# A helical minibinder against a tetratricopeptide repeat protein

The target is a tetratricopeptide repeat protein from Thermoleophilia, and the sequence used here may be a single domain of it.

Target sequence: MDRLDAFARMVADSPGVARARFAYGVELQRSGRLGDAAEQFRAYLALQEDEGNAWQRLGECLAGAGRPDEAADAYLAGIEQAVKHGHHGMADEIQALMDEL

The starting design is a minibinder of 64 residues: RRFERRAARLLRFLQNGGSTSIIPYQQRQMRAAARRLSRRTGAPLGALLDLVDRLFAEIRRAVA

A model of the two together, with the target as the first chain:
Amino acid sequence: MDRLDAFARMVADSPGVARARFAYGVELQRSGRLGDAAEQFRAYLALQEDEGNAWQRLGECLAGAGRPDEAADAYLAGIEQAVKHGHHGMADEIQALMDEL
Amino acid sequence: RRFERRAARLLRFLQNGGSTSIIPYQQRQMRAAARRLSRRTGAPLGALLDLVDRLFAEIRRAVA
């Protein structure tokens, strides 16, 4: 069974479970389906407070999909959360990604 | 040109509900980028820092 199919089934069976959304998004991103991955990370962020990780992945997916203004919005949200939670290394990593846009 | 684009993106984020608490962090990062650009290109550092600081003064006024 294809890994993407398994994750898609998990999300379809339990659409309100944030960790299933995140896992599916990661696998979509790994497989190069960046627009689809962005949709899953947005759904995750609607369900769960994030300290920066999902915002970073959303931004990476949007940038890779040719949507840099949306990527900048996601990166700035990630930096905001990372700084708020004292994750300064993560904030600097996200900043470097945004600087490349 | 790049600094102005980055400032415009930050302003849009703030106007759409982003927290103003990130403004000092973003200004530090853009000043650091100005220092790197000056070292790489020889552009006058004072002029680049003045540009960055003017952009952030405009951002602060716009979200006040």
């Amino acid at each position: 069974m294809d890994r993407l199919d398994a994750f898609a089934r998990m999300v379809a069976d339990s659409p309100g479970v944030a960790r299933a959304r995140f896992a599916y998004g990661v696998e979509l991103q790994r497989s190069g389906r960046l627009g689809d991955a962005a949709e899953q990370f947005r759904a995750y962020l609607a369900l769960q407070e994030d300290e920066g990780n999902a915002w970073q992945r959303l931004g990476e997916c949007l940038a890779g999909a040719g949507r840099p203004d949306e990527a900048a919005d996601a990166y700035l949200a990630g930096i905001e959360q990372a700084v708020k939670h004292g994750h300064h290394g993560m904030a600097d990593e996200i900043q470097a990604l945004m600087d490349e846009l | 040109r790049r600094f102005e684009r980055r400032a415009a993106r930050l302003l849009r984020f703030l106007q759409n509900g982003g927290s103003t608490s990130i403004i000092p962090y973003q200004q530090r990062q853009m000043r650091a980028a100005a220092r790197r650009l000056s070292r790489r290109t020889g552009a006058p550092l004072g002029a680049l820092l003045d540009l960055v600081d003017r952009l952030f003064a405009e951002i602060r006024r716009a979200v006040a």

The site is a largely helical surface between target residues P68 and L101, where nonpolar side chains such as L76, A77 and I79 lie among the acidic D69, D73, E80, D92 and D99. The binder meets it with helix 1, helix 2 and the loop between them. Below, every residue numbered 68 or higher is the target's, and every substitution is in the binder.

All structures and binding effects described here are computed, and however reasonable they look, none has been measured. Each variant is built on and compared with the incumbent, the best design so far, which is initially the starting design.

## The loop and helix 2

G18K/I22S is predicted to bind more weakly than the incumbent. In the loop, G18 only grazes the target's E80, and lysine finds no lasting partner. In helix 2, I22 packs against E80, whereas serine hydrogen-bonds to it and also touches V83. However, binder S19 loses its backbone hydrogen bond to E80, and Q26 loses its hold on L76 and Q95. These losses may outweigh the gains, which include a salt bridge from binder R9 to D73.

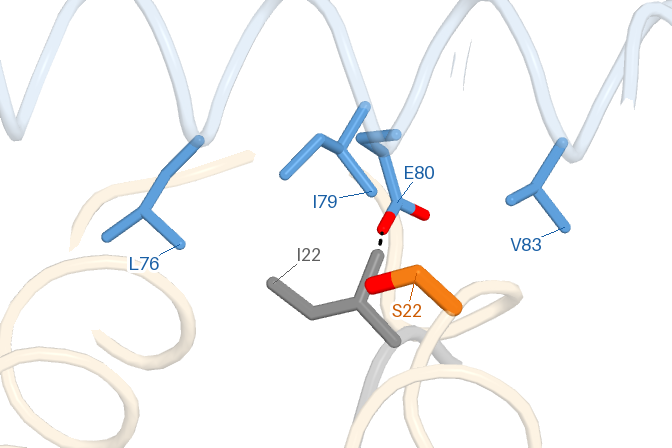
I22S near L76, I79, E80 and V83, with the old side chain in gray, the new one in orange and target residues in blue. Throughout, dashed lines are the polar contacts of just the one model drawn; a bond that most other predictions lack is treated as absent in the text.

Y25K/Q26H is predicted to bind much more weakly. In the incumbent, these helix 2 neighbors each combine packing with a hydrogen bond: Y25 with the target's I79 and D92, and Q26 with L76 and Q95. The variant has no reliable modelled placement. Lysine and histidine may be unable to reproduce this mix of nonpolar and polar contacts, but their separate effects are unknown.

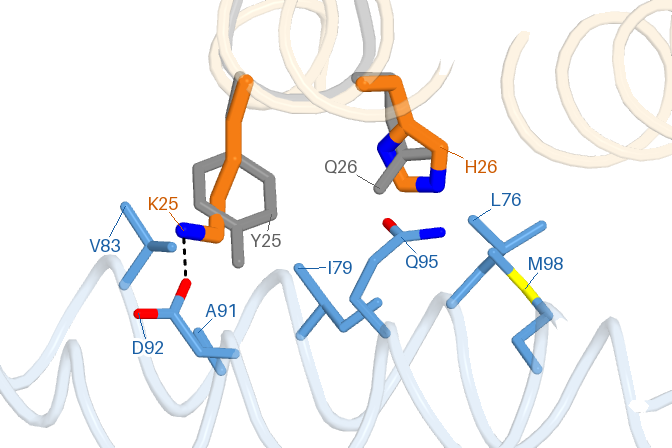
Y25K/Q26H with the surrounding target residues, including L76, I79, D92 and Q95.

## Helix 1 and its flanking positions

With R12I/F13I, predicted binding is far weaker. Originally, binder R12 lies at the fringe of D69 and D73, while F13 rests on L76 and A77. The variant docks differently, with I12 against E80 and I13 against L76, I79 and E80. One possibility is that a short, branched side chain cannot replace the flat ring, although both substitutions may contribute to the rearrangement.

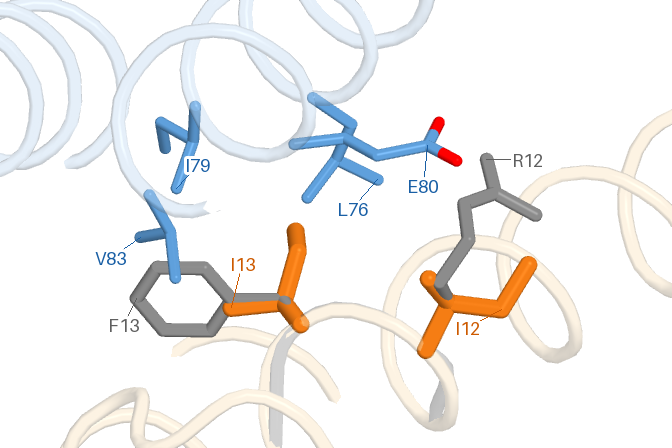
R12I/F13I near target L76, I79, E80 and V83, with the old binder laid onto the new pose.

F13M/Q29H is predicted to bind more weakly. Methionine keeps the contact with the target's L76 but touches E80 instead of A77. In helix 2, histidine packs on Q95 just as glutamine does. The more visible change is thus at position 13, where a flexible chain may cover the surface less well than a ring, though this pair cannot establish that.

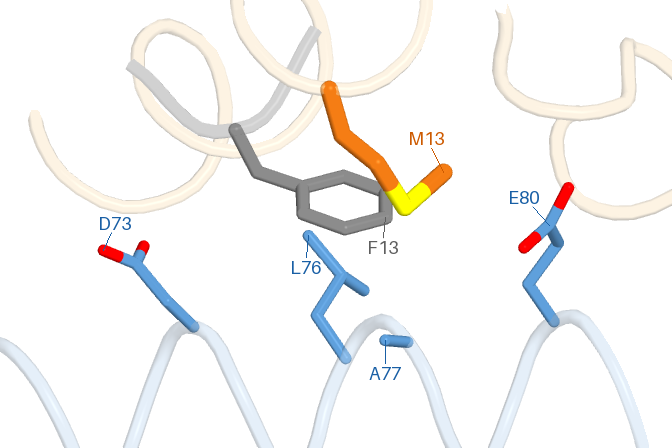
F13M beside target residues D73, L76, A77 and E80.

F13I/Y25F brings a large drop in predicted binding, and the complex cannot be modelled with confidence. The variant removes both the ring that lies on the target's L76 and A77 and the hydroxyl with which Y25 can bond to D92. Isoleucine at position 13 has now appeared in two much poorer variants, so the missing hydroxyl need not be the cause.

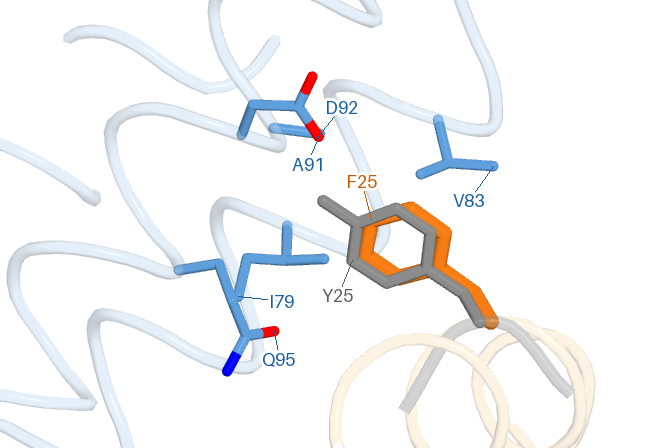
Y25F among target residues I79, V83, A91, D92 and Q95.

R2Y/G18T is predicted to bind more weakly. Near the start of helix 1, tyrosine merely brushes the target's D99, as arginine does, and T18 makes no consistent contact. Next door, binder S19 still hydrogen-bonds to E80 but loses its backbone bond and packing there. Both variants that replace G18 disturb this backbone bond, suggesting that glycine's conformational freedom helps shape the loop.

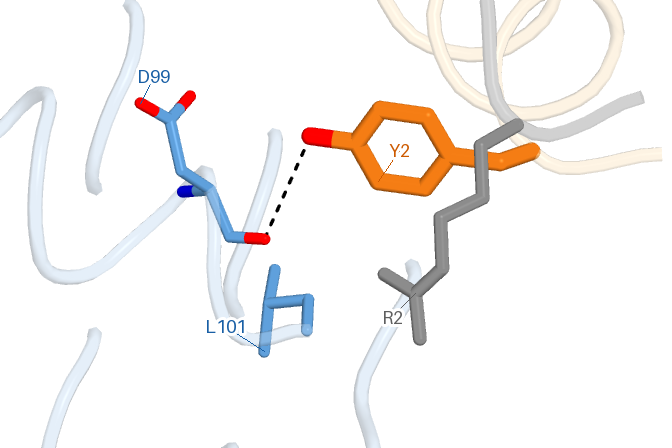
R2Y next to target residues D99 and L101.

L10K/R12E is predicted to bind far more weakly, and no dependable binding geometry emerges. Lysine puts a charge where binder L10 packs against the nonpolar L76, and glutamate puts a negative charge near the target's D69 and D73. Either could be costly. The starting design remains the incumbent.

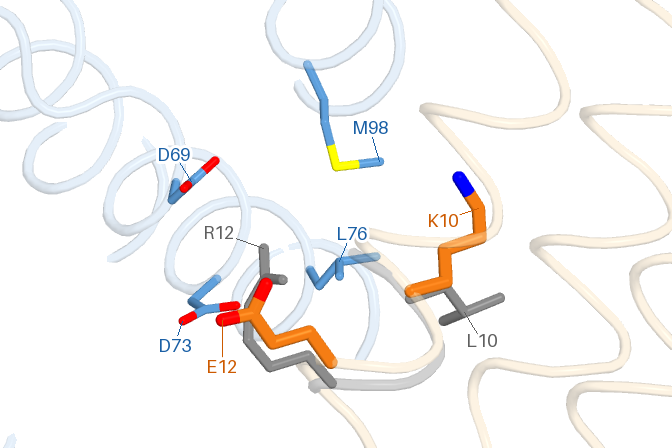
L10K/R12E with target residues D69, D73, L76 and M98.

## Along the target helix from P68 to E80

The single substitution F13Y is predicted to bind more tightly. Tyrosine preserves the ring's packing on the target's L76 and A77 and adds a hydrogen bond to E80. Since the two side chains differ only by a hydroxyl, that bond is the likely source of the gain: the ring covers nonpolar surface while its tip reaches a carboxylate. F13Y is carried forward in the new incumbent.

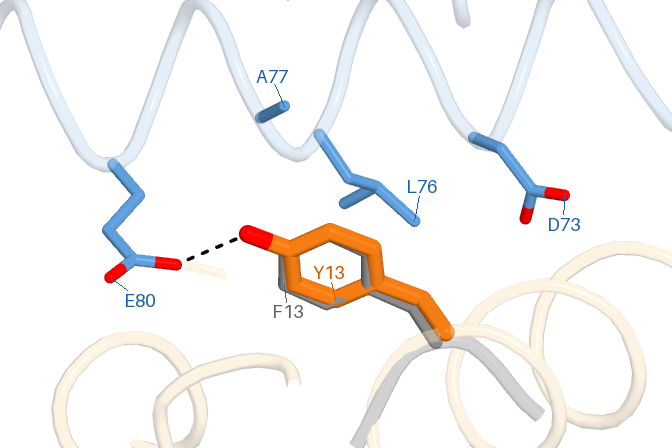
F13Y alongside target residues D73, L76, A77 and E80.

On this background, R12E alone is predicted to bind much more weakly. Binder R12 now packs against D69 and D73 and forms a salt bridge with the latter. Glutamate keeps none of these contacts, and binder L10 also slips off L76. Repulsion from the target's aspartates is a plausible explanation, and it could account for the earlier L10K/R12E result too.

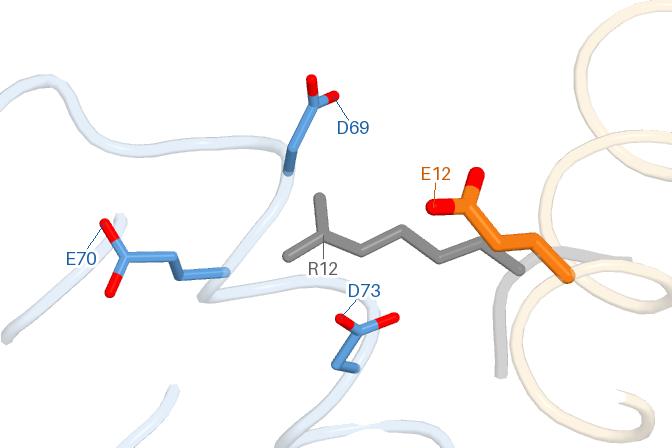
R12E facing target residues D69, E70 and D73.

R12S leaves predicted binding essentially unchanged and is not adopted. Serine also gives up the contacts with the target's D69 and D73, while binder Y25 gains packing on A91. Comparing the two replacements suggests that the salt bridge is dispensable, and that the penalty for glutamate comes mainly from introducing a negative charge beside an acidic patch.

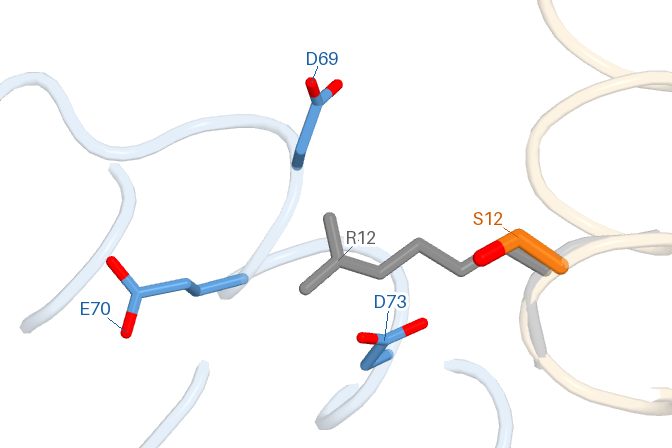
R12S with target residues D69, E70 and D73.

R9Y/R60K is predicted to bind about as tightly as the incumbent, which stays in place. In helix 1, R9 packs on the target's P68 and A72 and forms a salt bridge with D69. Tyrosine exchanges this arrangement for packing on D69, A72 and L101. Elsewhere, binder Y25 gains contacts with A91 and the D92 backbone, while L10 leaves L76, so gains and losses may cancel. Position 60, in helix 3, has no persistent target contact with either side chain.

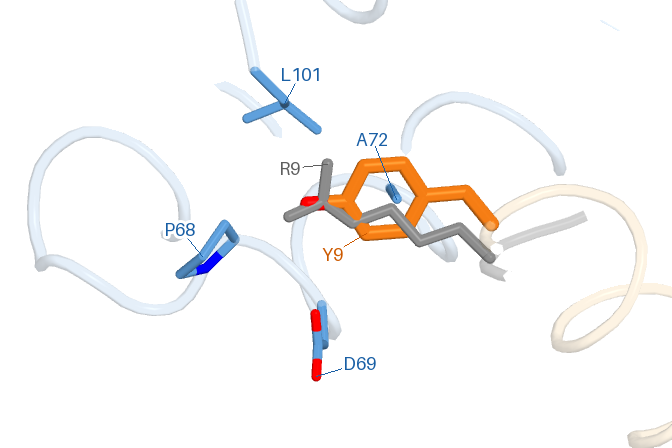
R9Y near target residues P68, D69, A72 and L101.

For R9A/Q29T, predicted binding falls sharply. Alanine loses the salt bridge to the target's D69 and scarcely reaches A72 or L76, whereas T29 maintains packing on Q95. The variant with Y9 tolerates losing the same bridge, so the problem may be the loss of bulk at position 9. A cost from threonine, whose branching suits helices poorly, cannot be excluded.

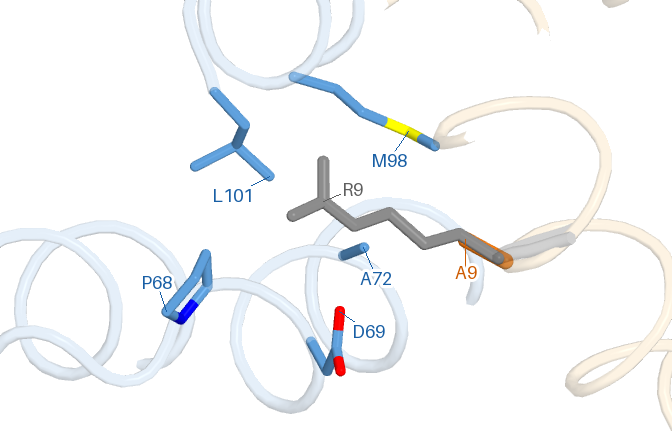
R9A with target residues P68, D69, A72, M98 and L101.

## Around E80 and the target's C-terminal end

S19K/I22R is predicted to bind much more weakly. In the incumbent, both binder residues pack against E80, and S19 also makes a backbone hydrogen bond to it. Positive charges might seem suited to this glutamate, yet the variant cannot be placed convincingly on the target. The long side chains may crowd a close-fitting junction, or be repelled by the target's nearby K84.

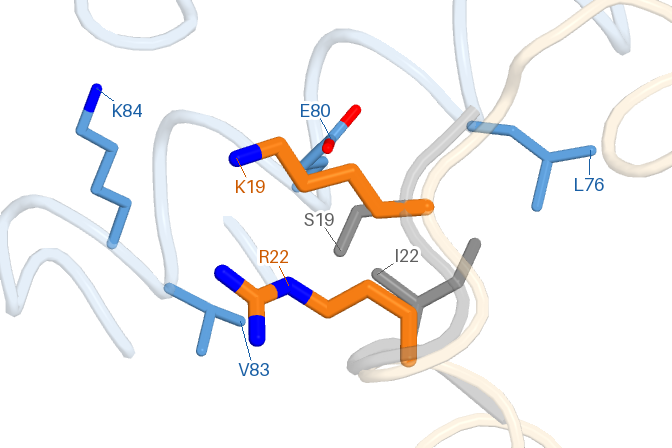
S19K/I22R near target residues L76, E80, V83 and K84.

Y25W makes little difference to predicted binding and is not kept. Tryptophan retains packing on the target's I79 and extends to A91, but lacks tyrosine's hydrogen bond to D92. Its broader ring may compensate for the lost bond, which suggests that position 25 can manage without a hydroxyl if it covers enough surface.

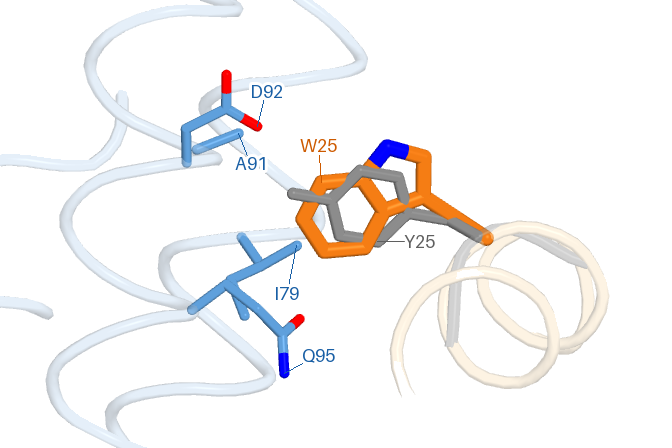
Y25W beside target residues I79, A91, D92 and Q95.

Y13M is predicted to bind more weakly. Methionine touches the target's L76 and E80 but loses both the packing on A77 and the hydrogen bond to E80. New contacts from binder R9 to D73 and L76, and from Y25 to A91, apparently do not make up the difference. This single substitution supports the earlier inference that position 13 prefers an aromatic ring.

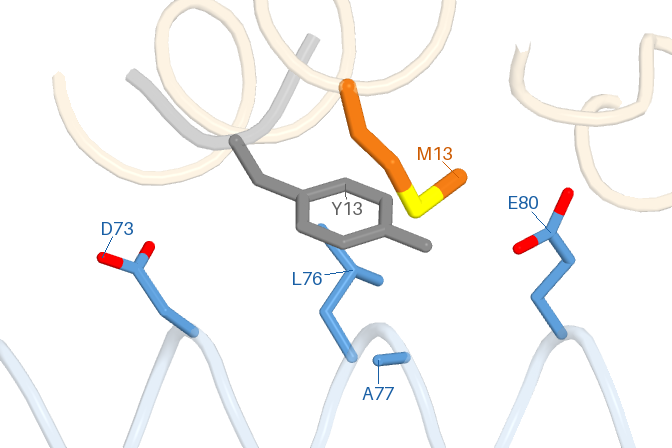
Y13M with target residues D73, L76, A77 and E80.

R9K/Y25L is predicted to bind far more weakly. Lysine preserves the salt bridge to the target's D69 and the packing on A72, though not the contact with P68. Leucine only skims I79 and V83 and makes no bond to D92. Given the tolerance for tryptophan, reduced coverage at position 25 is a likely cause, but the lysine may contribute.

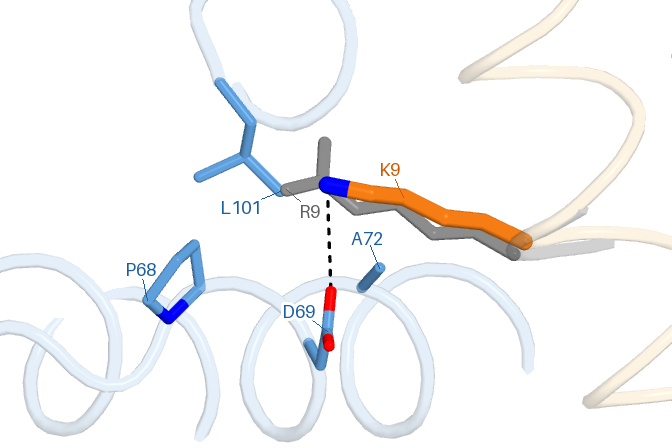
R9K beside target residues P68, D69, A72 and L101.

R6Q/R9Y is predicted to bind more tightly and becomes the incumbent. In helix 1, glutamine gives up R6's salt bridge to the target's D99, instead packing on M98 and hydrogen-bonding to its backbone. Y9 loses the bridge to D69 but packs on D69, A72, M98 and L101. As in R9Y/R60K, binder Y25 gains contacts with A91 and the D92 backbone, and L10 leaves L76. That earlier variant is neutral and its Y9 does not reach M98, so Q6 and Y9 may work together around this methionine. Neither is tested alone.

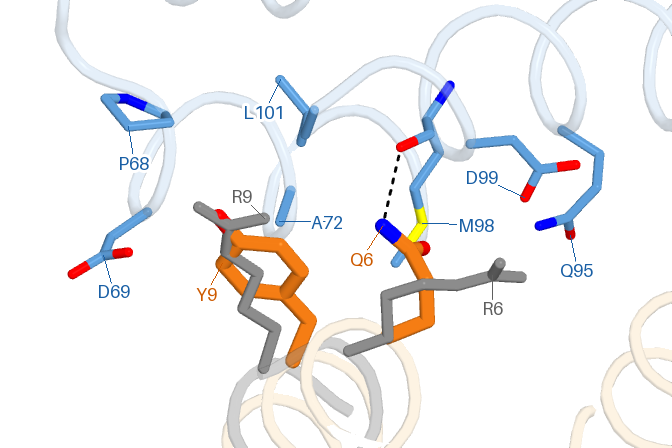
R6Q/R9Y with nearby target residues, including D69, A72, M98, D99 and L101.

## The interface as a whole

The best design overall carries R6Q/R9Y/F13Y. It is predicted to bind much more tightly than the starting design, and its interface is modelled with confidence.

Final sequence: RRFERQAAYLLRYLQNGGSTSIIPYQQRQMRAAARRLSRRTGAPLGALLDLVDRLFAEIRRAVA

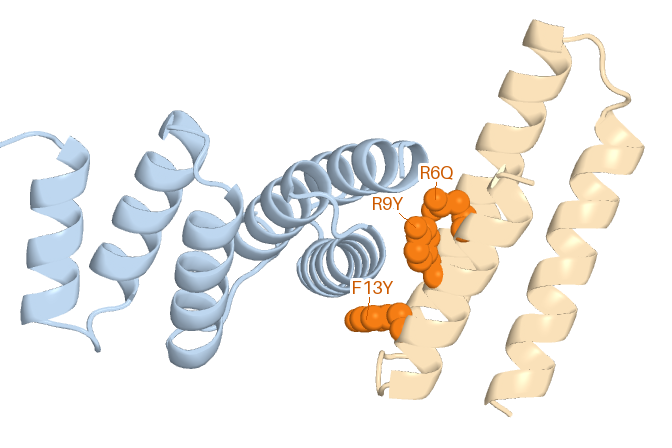
The final complex, with the target in pale blue, the binder in pale orange and the side chains that differ from the start as orange spheres.

The predictions favor aromatic side chains at three binder positions. At 13, tyrosine is the best of those tried, covering the target's L76 and A77 while bonding to E80. At 25, tyrosine or tryptophan covers I79 and A91. At 9, tyrosine paired with glutamine at 6 engages the patch around A72, M98 and L101.

Around these, the favored design keeps G18 and S19 in the loop beside the target's E80, I22 against L76 and E80, and Q26 and Q29 against Q95. The evidence for retaining these binder residues is less direct, since it comes from paired substitutions. Position 12 accepts arginine or serine.

The predictions argue against glutamate at binder position 12 and methionine at 13. More tentatively, they disfavor isoleucine at 13, alanine at 9, nonaromatic residues at 25 and long basic side chains at 19 and 22. Although the site is acidic, positive charge is no general remedy: the models favor well-fitted rings and nearby hydrogen bonds, with no added negative charge facing the target's D69 and D73.